Student: This nanobody covers a surface of strands and loops on the toxin component of a bacterial toxin-antitoxin system. Both chains are numbered sequentially, without an antibody numbering scheme.

The target is: MKKPSYDLEEIKELLQGKDTRFVTRSSRQDAVKLGYAADDEMVNRILNITSKEFYKTMPAEKFPFFQDVYYTYDGTKKIYIKIQKSLTGKGVIISFKETV

The starting binder is: QVQLVESGGGSVQAGGSLRLSCAASGYVSSILSVAWFRQAPGKGDERVAVINLRNGVINYADSVKGRFTISQDNAKNTVYLQMNSLKPEDTALYYCASLSSAPGGKQKINWGQGTQVTVSS

Computed backbone of the complex, before any changes:
Amino acid sequence: MKKPSYDLEEIKELLQGKDTRFVTRSSRQDAVKLGYAADDEMVNRILNITSKEFYKTMPAEKFPFFQDVYYTYDGTKKIYIKIQKSLTGKGVIISFKETV
Amino acid sequence: QVQLVESGGGSVQAGGSLRLSCAASGYVSSILSVAWFRQAPGKGDERVAVINLRNGVINYADSVKGRFTISQDNAKNTVYLQMNSLKPEDTALYYCASLSSAPGGKQKINWGQGTQVTVSS
């Protein structure tokens, strides 16, 4: 099993600040489908994941960035969460969507 | 900061092999990942391989999978691209890029100048 590219606790700290996070439009749109109506609700769910829920790290499509994928549950719904750190040092929610 | 210098390019017949080097200097401890890109004339850039130096995760473009191997030598601060079974369509300018940590919790991309690879029939 490969290690994550980012320290999860550092990402969590960055996501807690409005000025230190970025939520992509697509992740927000998918999160609304799951009942997460505000960015803070998405963040609060991510604050409860642990290193045990780490699935994989994978390269971003076009740059030498890597992105960490976690699977977690909200009730019976399985959630695919993908996060990275930006060039400006922000925590970024790339994906927040239901998966099987 | 971080400087990247590529070497190992040249001309080779189809079916041949070349090994490219991406030598890093400066603040090399800041480097998080390294990728190899190529640009053929009249085409956009293609990322052919990437390695995460923190955790060893590697990825290849489908076009080179099974033929190219990315690796690192930490003692020499160098990342290699071993290119086997070369084809004329592999002809391109090959260059490396790094993602590095930067002050203030930021990150920076550093680009090399490139090394030409030409594969003839």
């Amino acid at each position: 099993m490969k290690k994550p590219s980012y320290d999860l606790e550092e990402i969590k700290e960055l996501l807690q600040g409005k000025d230190t996070r970025f939520v992509t439009r697509s992740s927000r749109q998918d999160a609304v489908k799951l009942g997460y109506a505000a960015d803070d609700e998405m963040v609060n769910r991510i604050l409860n994941i642990t290193s045990k829920e780490f699935y994989k790290t994978m390269p971003a499509e076009k740059f030498p960035f890597f992105q960490d994928v976690y699977y977690t549950y909200d009730g019976t719904k399985k959630i695919y969460i993908k996060i990275q750190k930006s060039l400006t040092g922000k925590g970024v929610i790339i994906s927040f969507k239901e998966t099987v | 900061q971080v400087q990247l210098v590529e070497s190992g390019g040249g001309s080779v017949q189809a079916g041949g092999s070349l090994r490219l080097s991406c030598a890093a200097s400066g603040y090399v401890s800041s480097i998080l990942s390294v990728a190899w890109f190529r640009q053929a004339p009249g085409k956009g850039d293609e990322r052919v391989a990437v390695i995460n130096l923190r955790n060893g995760v590697i990825n290849y473009a489908d076009s080179v999978k099974g033929r190219f191997t990315i690796s690192q030598d930490n003692a020499k601060n160098t990342v290699y691209l071993q290119m086997n079974s070369l084809k004329p369509e592999d002809t391109a300018l090959y260059y490396c890029a790094s993602l590095s940590s930067a002050p203030g919790g930021k990150q920076k991309i550093n680009w090399g100048q490139g090394t030409q690879v030409t594969v003839s029939s």

Tutor: Every structure and outcome here is a computed prediction, with no lab measurement behind it. Mutations are always in the binder, and each design is built from and compared with the current lead.

Student: Is Ser33Val/Arg54Tyr bad news for binding?

Tutor: No, good news: predicted binding rises, and this becomes the current lead. In CDR1, Val33 trades serine's hydrogen bond to the target's Pro64 backbone for packing against that proline, while still touching target Phe66. In CDR2, Tyr54 rests on target Ser5, whereas arginine has no steady partner. Binder Ile109 and Trp111 also gain contacts, although Arg47 and Val57 lose some. Better nonpolar packing may explain the gain, but neither mutation is isolated.

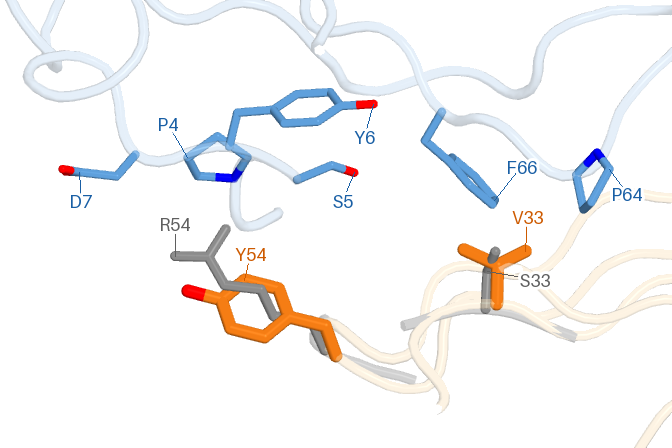
Ser33Val/Arg54Tyr is shown near target Ser5, Pro64 and Phe66, with old side chains gray, new ones orange and target residues blue. Here and below, any dashes link polar atoms that lie close in one sampled model; some don't hold up in repeat predictions, and the text doesn't count them.

Student: Does Asn52Ile/Asn55Leu make the association less stable?

Tutor: Yes, far less stable in the prediction, with no reliable binding arrangement. Both CDR2 asparagines hydrogen-bond to target Ser5; Asn52 also touches target Phe66, and Asn55 bonds to the target's Lys3 backbone. Hydrocarbon side chains cannot make those bonds, though either mutation could be responsible.

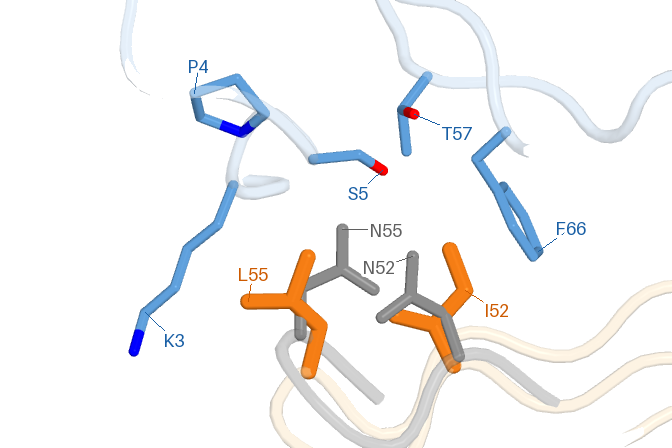
Asn52Ile/Asn55Leu is overlaid on the earlier pose near target Lys3, Ser5 and Phe66.

Student: Would Asn52Met alone hurt how the binder sticks?

Tutor: Yes, it's predicted to hurt badly, leaving the binder's placement uncertain. Methionine is longer and less polar than asparagine, so it may not fit beside target Ser5 and Phe66.

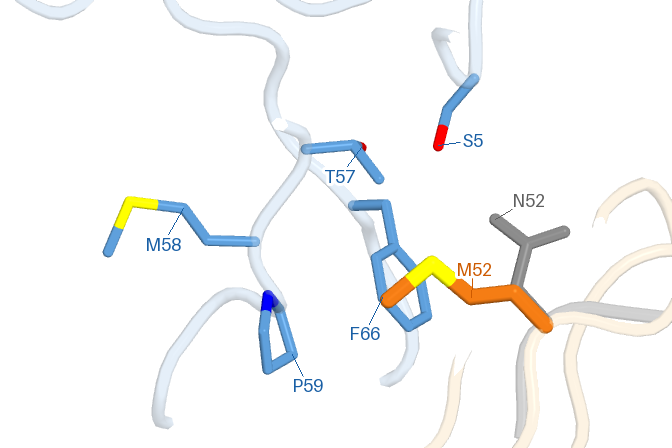
Asn52Met is overlaid on the earlier pose near target Ser5, Pro59 and Phe66.

Student: Does Ala97Met/Gln107Asp impair binding?

Tutor: Yes, modelled binding is severely impaired, and no dependable complex emerges. In CDR3, Ala97 touches target Pro64, while Gln107 hydrogen-bonds to the backbone of target Lys85 and Ser86. Methionine might crowd the proline, or the shorter, charged aspartate might fail to replace glutamine's bonds.

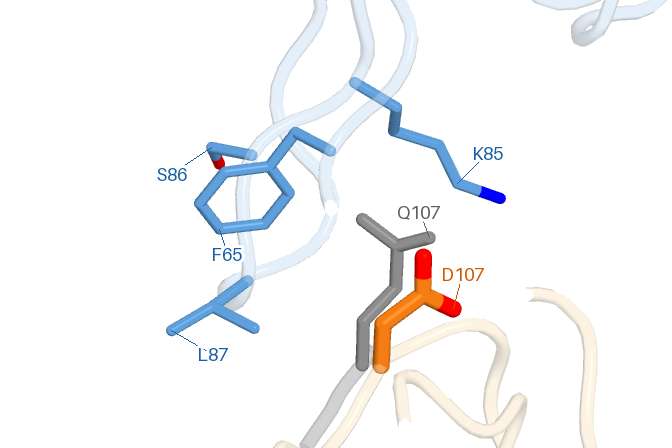
Gln107Asp is shown with target Lys85, Ser86 and Leu87.

Student: Suppose someone swaps in Gln107Phe. Is that an upgrade?

Tutor: No, more of a wash in the prediction, so the current lead stays. Glutamine's side-chain hydrogen bonds disappear, but the ring lies against target Lys85 and Leu87, and the backbone-to-backbone bond with Leu87 survives. Packing seems to compensate for the lost bonds.

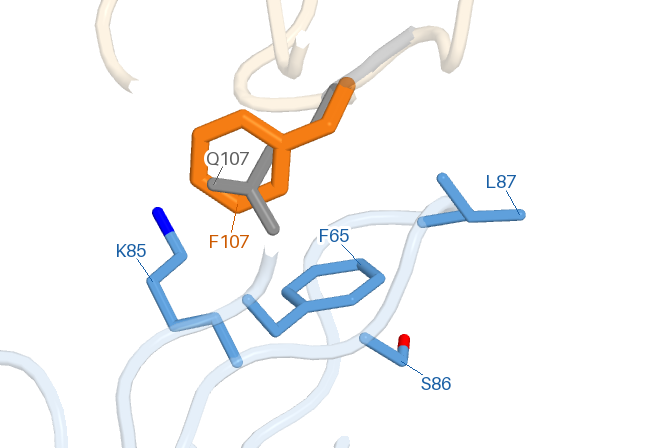
Gln107Phe is shown with target Phe65, Lys85 and Leu87.

Student: Real talk, is Asn52Gly bad news?

Tutor: Yes, predicted binding suffers greatly, with no trustworthy pose. Glycine has no side chain to meet target Ser5 or Phe66, and it may also loosen CDR2.

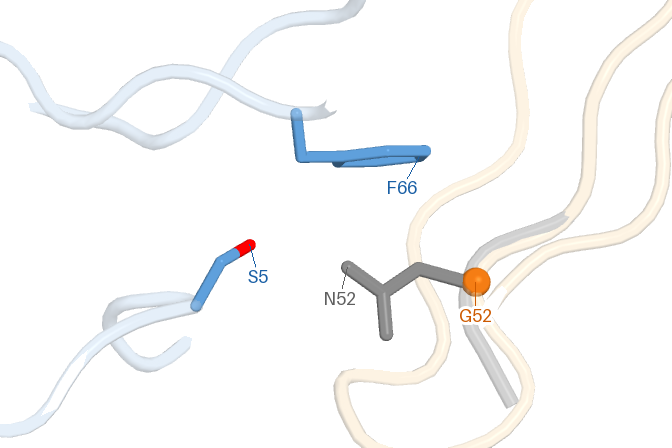
Asn52Gly is shown beside target Ser5 and Phe66.

Student: Does Asn52Ser make the association less stable?

Tutor: No, computed stability is about the same, and the current lead keeps asparagine. Serine loses the hydrogen bond to target Ser5 but still touches target Phe66. That bond therefore looks dispensable. Taken with glycine and methionine, this suggests the position needs a side chain, but a compact one.

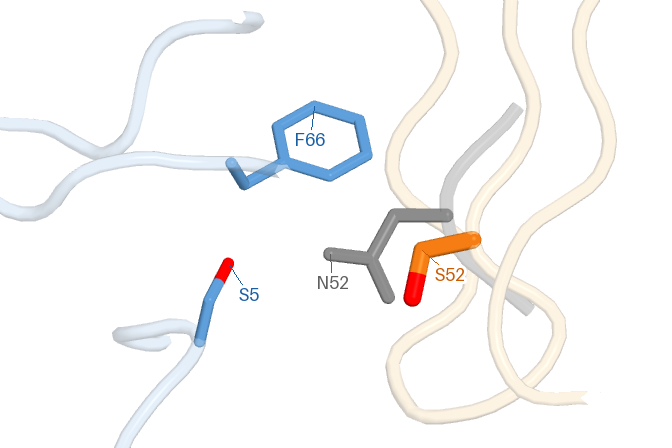
Asn52Ser is shown beside target Ser5 and Phe66.

Student: Would Val33Phe/Asn59Ile hurt the binder's grip?

Tutor: Yes, it's expected to hurt a lot, and the pose becomes unreliable. Val33 fits against target Pro64 and Phe66, and CDR2's Asn59 against target Pro59. A phenyl ring may be too bulky for valine's place, though the isoleucine could contribute.

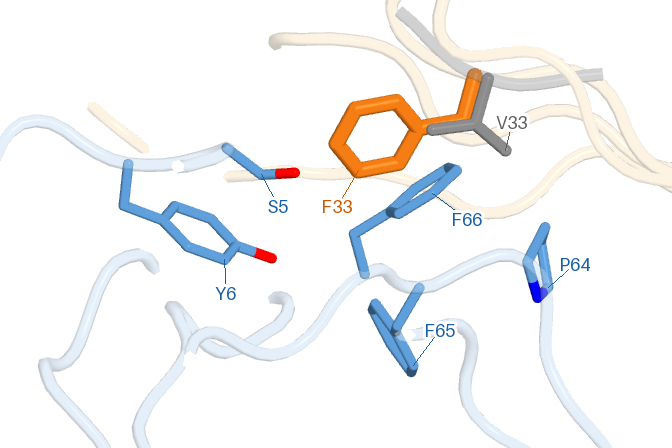
Val33Phe is shown near target Pro64, Phe65 and Phe66.

Student: Does Asn52Ile/Leu99Phe impair binding?

Tutor: Yes, predicted binding falls sharply, without a settled pose. CDR3's Leu99 lies against target Pro64 and Phe65, where a rigid ring may fit poorly. Branched isoleucine could equally be awkward beside target Ser5 and Phe66.

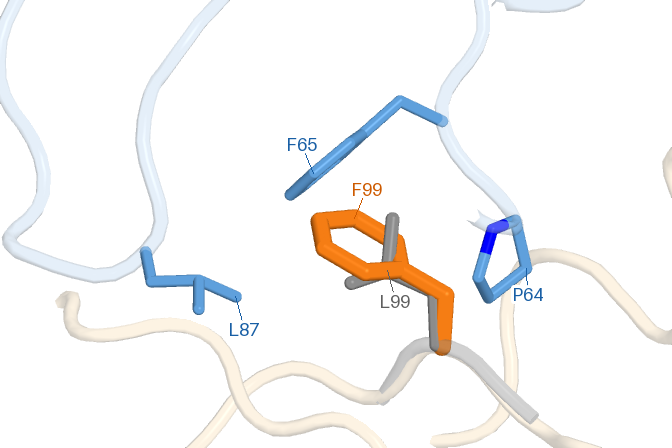
Leu99Phe is overlaid on the earlier pose near target Pro64, Phe65 and Leu87.

Student: Would swapping in Leu99Glu/Ile109Glu be an upgrade?

Tutor: No, a large predicted downgrade, with no credible docking. Between them, these CDR3 residues cover target Phe63, Pro64, Phe65 and Leu87. Burying negative charges against that oily patch probably costs them their water without supplying polar partners.

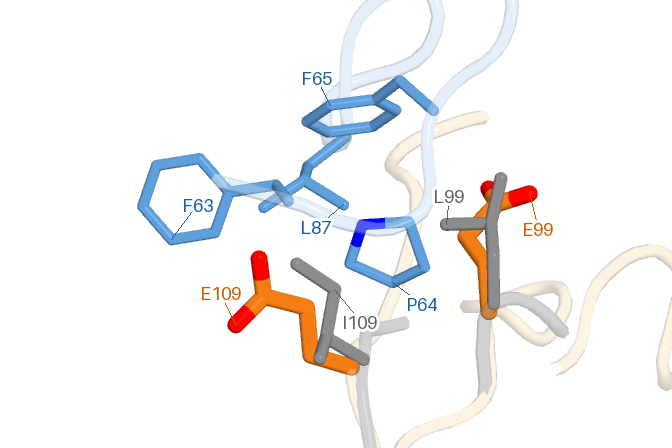
Leu99Glu/Ile109Glu is overlaid on the earlier pose near target Phe63, Pro64, Phe65 and Leu87.

Student: Is Leu99Val/Gly105Glu bad news for binding?

Tutor: Yes, modelled binding suffers heavily, and the arrangement is unresolved. Valine may be too short to reach target Pro64 and Phe65 as leucine does. Alternatively, glutamate may disturb CDR3 where flexible Gly105 only grazes target Lys85 and Gly89.

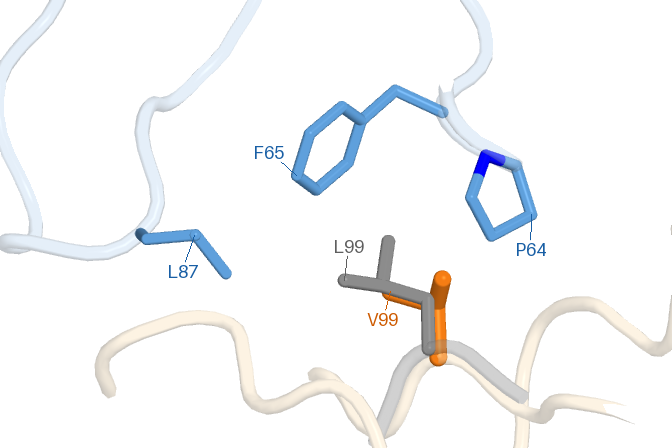
Leu99Val is shown with target Pro64, Phe65 and Leu87.

Student: Does Val33Ile/Asn55Leu destabilize the association?

Tutor: Yes, it's predicted to be much less stable, with no clear pose. Leucine cannot reproduce Asn55's hydrogen bonds to target Lys3 and Ser5, while isoleucine adds bulk near target Pro64 and Phe66. Asn55Leu now appears in two poor designs, which is suggestive, but neither isolates it.

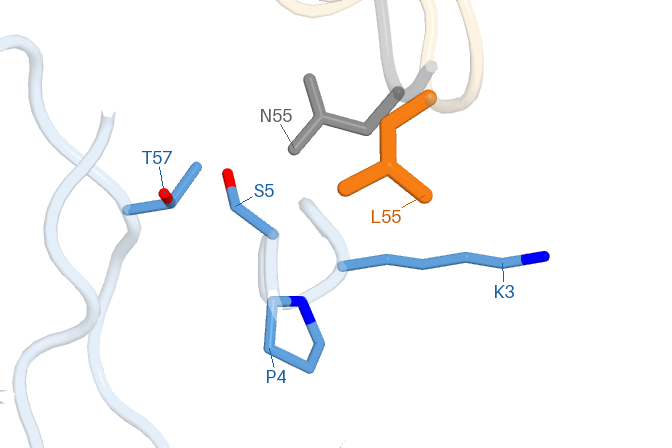
Asn55Leu is shown near target Lys3, Pro4 and Ser5.

Student: Would Leu99Asp hurt how the binder sticks?

Tutor: Yes, it's predicted to hurt severely, and the binder cannot be placed with confidence. This single mutation implicates position 99 directly. A short, charged side chain is presumably a poor substitute for leucine against nonpolar target Pro64 and Phe65.

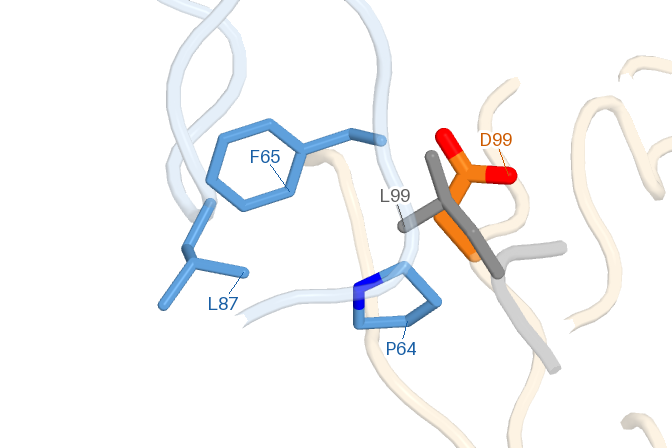
Leu99Asp is shown with target Pro64, Phe65 and Leu87.

Student: Does Asn52Asp/Leu99Phe impair binding?

Tutor: Yes, computed binding is greatly impaired, leaving no dependable contacts to inspect. Aspartate keeps asparagine's size but brings charge near target Phe66, while phenylalanine may crowd target Pro64 and Phe65. Their effects cannot be separated.

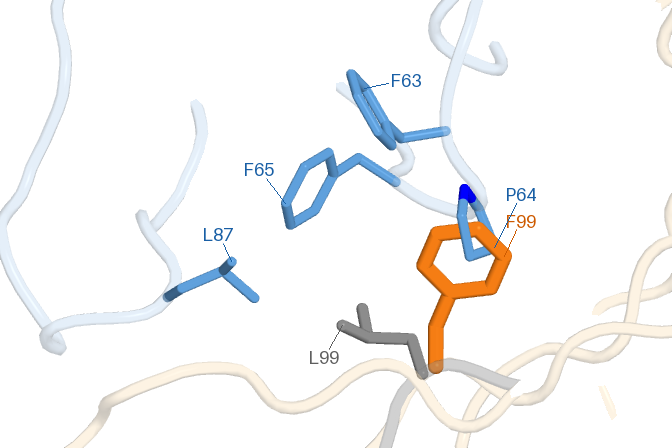
Leu99Phe is overlaid on the earlier pose near target Phe63, Pro64 and Phe65.

Student: Suppose Gly105Leu goes in. Is that an upgrade?

Tutor: No, a predicted downgrade, although a pose remains. Where glycine only brushes the target, Leu105 makes a backbone hydrogen bond to target Lys85, and binder Tyr54 gains contact with target Lys3. These contacts don't explain the decline.

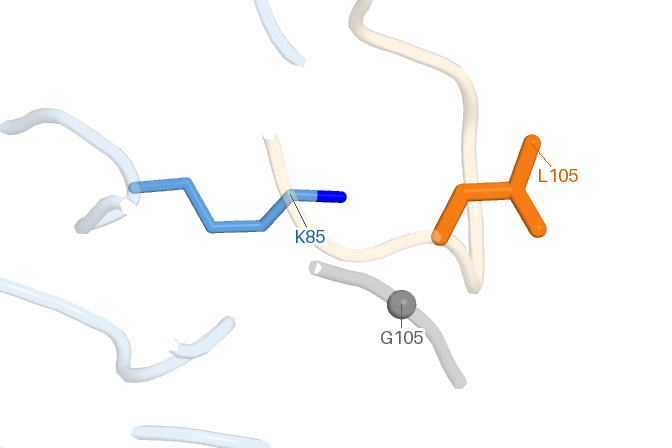
Gly105Leu is shown beside target Lys85.

Student: Real talk, is Gln107Leu bad news?

Tutor: No, good news: predicted binding rises, making this the current lead. Leucine gives up glutamine's side-chain bonds, keeps the backbone bond to target Leu87, and nestles against target Phe65, Lys85 and Leu87. In the framework, Arg47 regains a bond to the target's Phe63 backbone, while Phe37 loses contact with that residue. Leucine may suit this nonpolar patch better than phenylalanine, which doesn't engage target Phe65.

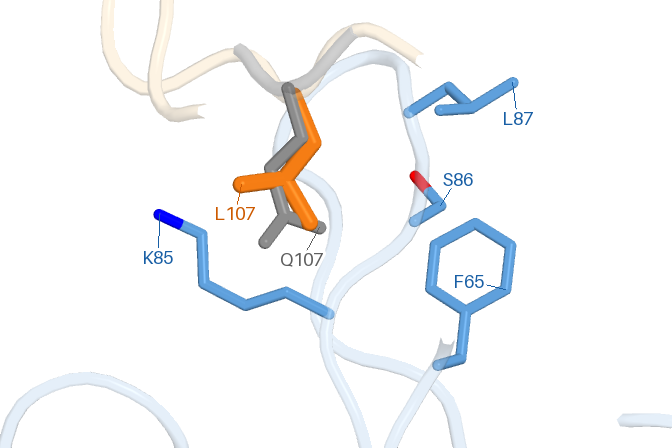
Gln107Leu is shown with target Phe65, Lys85 and Leu87.

Student: Does Asn52Asp/Leu99Asn make the association less stable?

Tutor: Yes, far less stable as modelled, with no convincing pose. Asparagine is uncharged but still polar, so it may match target Pro64 and Phe65 poorly. Aspartate near target Phe66 remains another suspect.

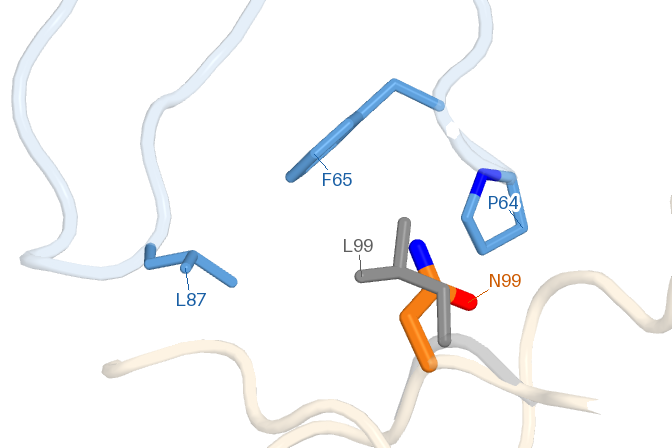
Leu99Asn is overlaid on the earlier pose near target Pro64, Phe65 and Leu87.

Student: Would Tyr54Asp/Leu107Pro hurt the binder's hold?

Tutor: Yes, it's expected to hurt greatly, and placement becomes uncertain. Proline lacks a backbone NH and restricts the chain, so it may disrupt the backbone pairing with target Leu87 along with leucine's packing. Aspartate also removes the ring that, in the current lead, leans on target Lys3.

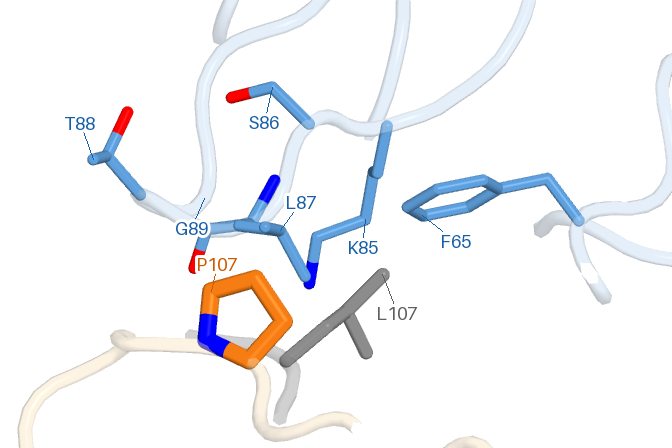
Leu107Pro is overlaid on the earlier pose near target Phe65, Lys85 and Leu87.

Student: Does Ala35Val/Ala97Gly impair binding?

Tutor: No, it improves predicted binding and becomes the current lead. In CDR1, Ala35 only skims target Pro64, whereas valine sits against it. Position 97 has no steady target contact in either design. Binder Trp111 also gains contact with Pro64, though Leu107 loses target Phe65, Arg47 its bond to target Phe63, and Asn55 its packing on target Lys3. Fuller enclosure of the proline may explain the gain, but neither mutation earns sole credit.

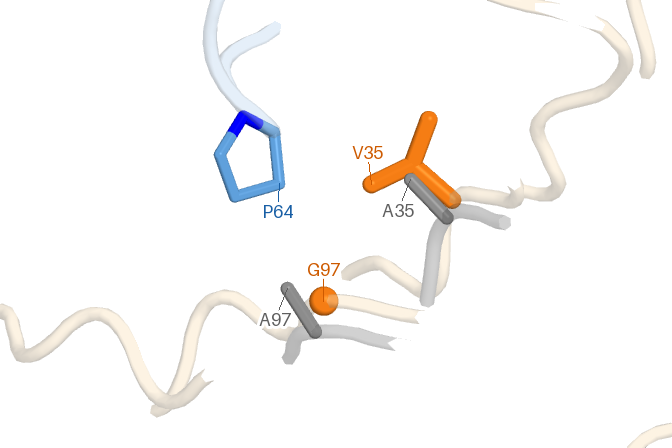
Ala35Val/Ala97Gly is shown with target Pro64.

Student: Which design comes out best?

Tutor: The one carrying Ser33Val/Ala35Val/Arg54Tyr/Ala97Gly/Gln107Leu. Its predicted binding is far better than the starting binder's, and its interface is modelled with confidence.

Its sequence is: QVQLVESGGGSVQAGGSLRLSCAASGYVSSILVVVWFRQAPGKGDERVAVINLYNGVINYADSVKGRFTISQDNAKNTVYLQMNSLKPEDTALYYCGSLSSAPGGKLKINWGQGTQVTVSS

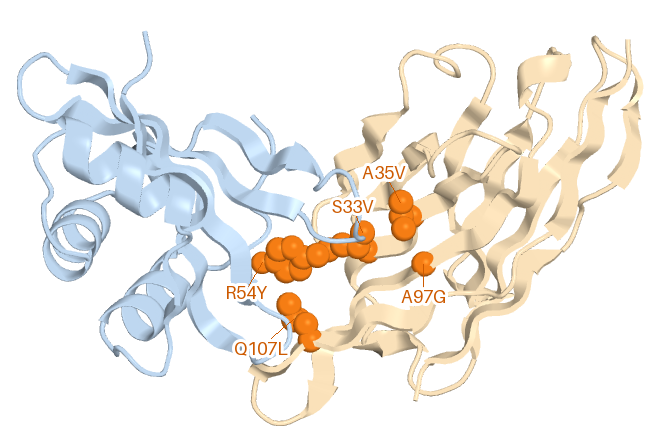
The final complex shows the target in pale blue and the binder in pale orange, with side chains that differ from the start as orange spheres.

Student: So what does this target want from a binder?

Tutor: The predictions favor closely fitting nonpolar side chains around the target's Phe63 to Phe66 stretch and Leu87: valines at binder positions 33 and 35, leucines at 99 and 107, and isoleucine at 109, with 107's backbone bond preserved. Near target Lys3 and Ser5, they favor compact, neutral asparagine or serine at binder position 52. Tyr54 and Asn55 look worth keeping, though their evidence, like that for 33, 35, 97 and 109, comes from paired mutations. They disfavor glycine or methionine at 52, leucine at 105, charge at 99, and probably aspartate or proline at 107.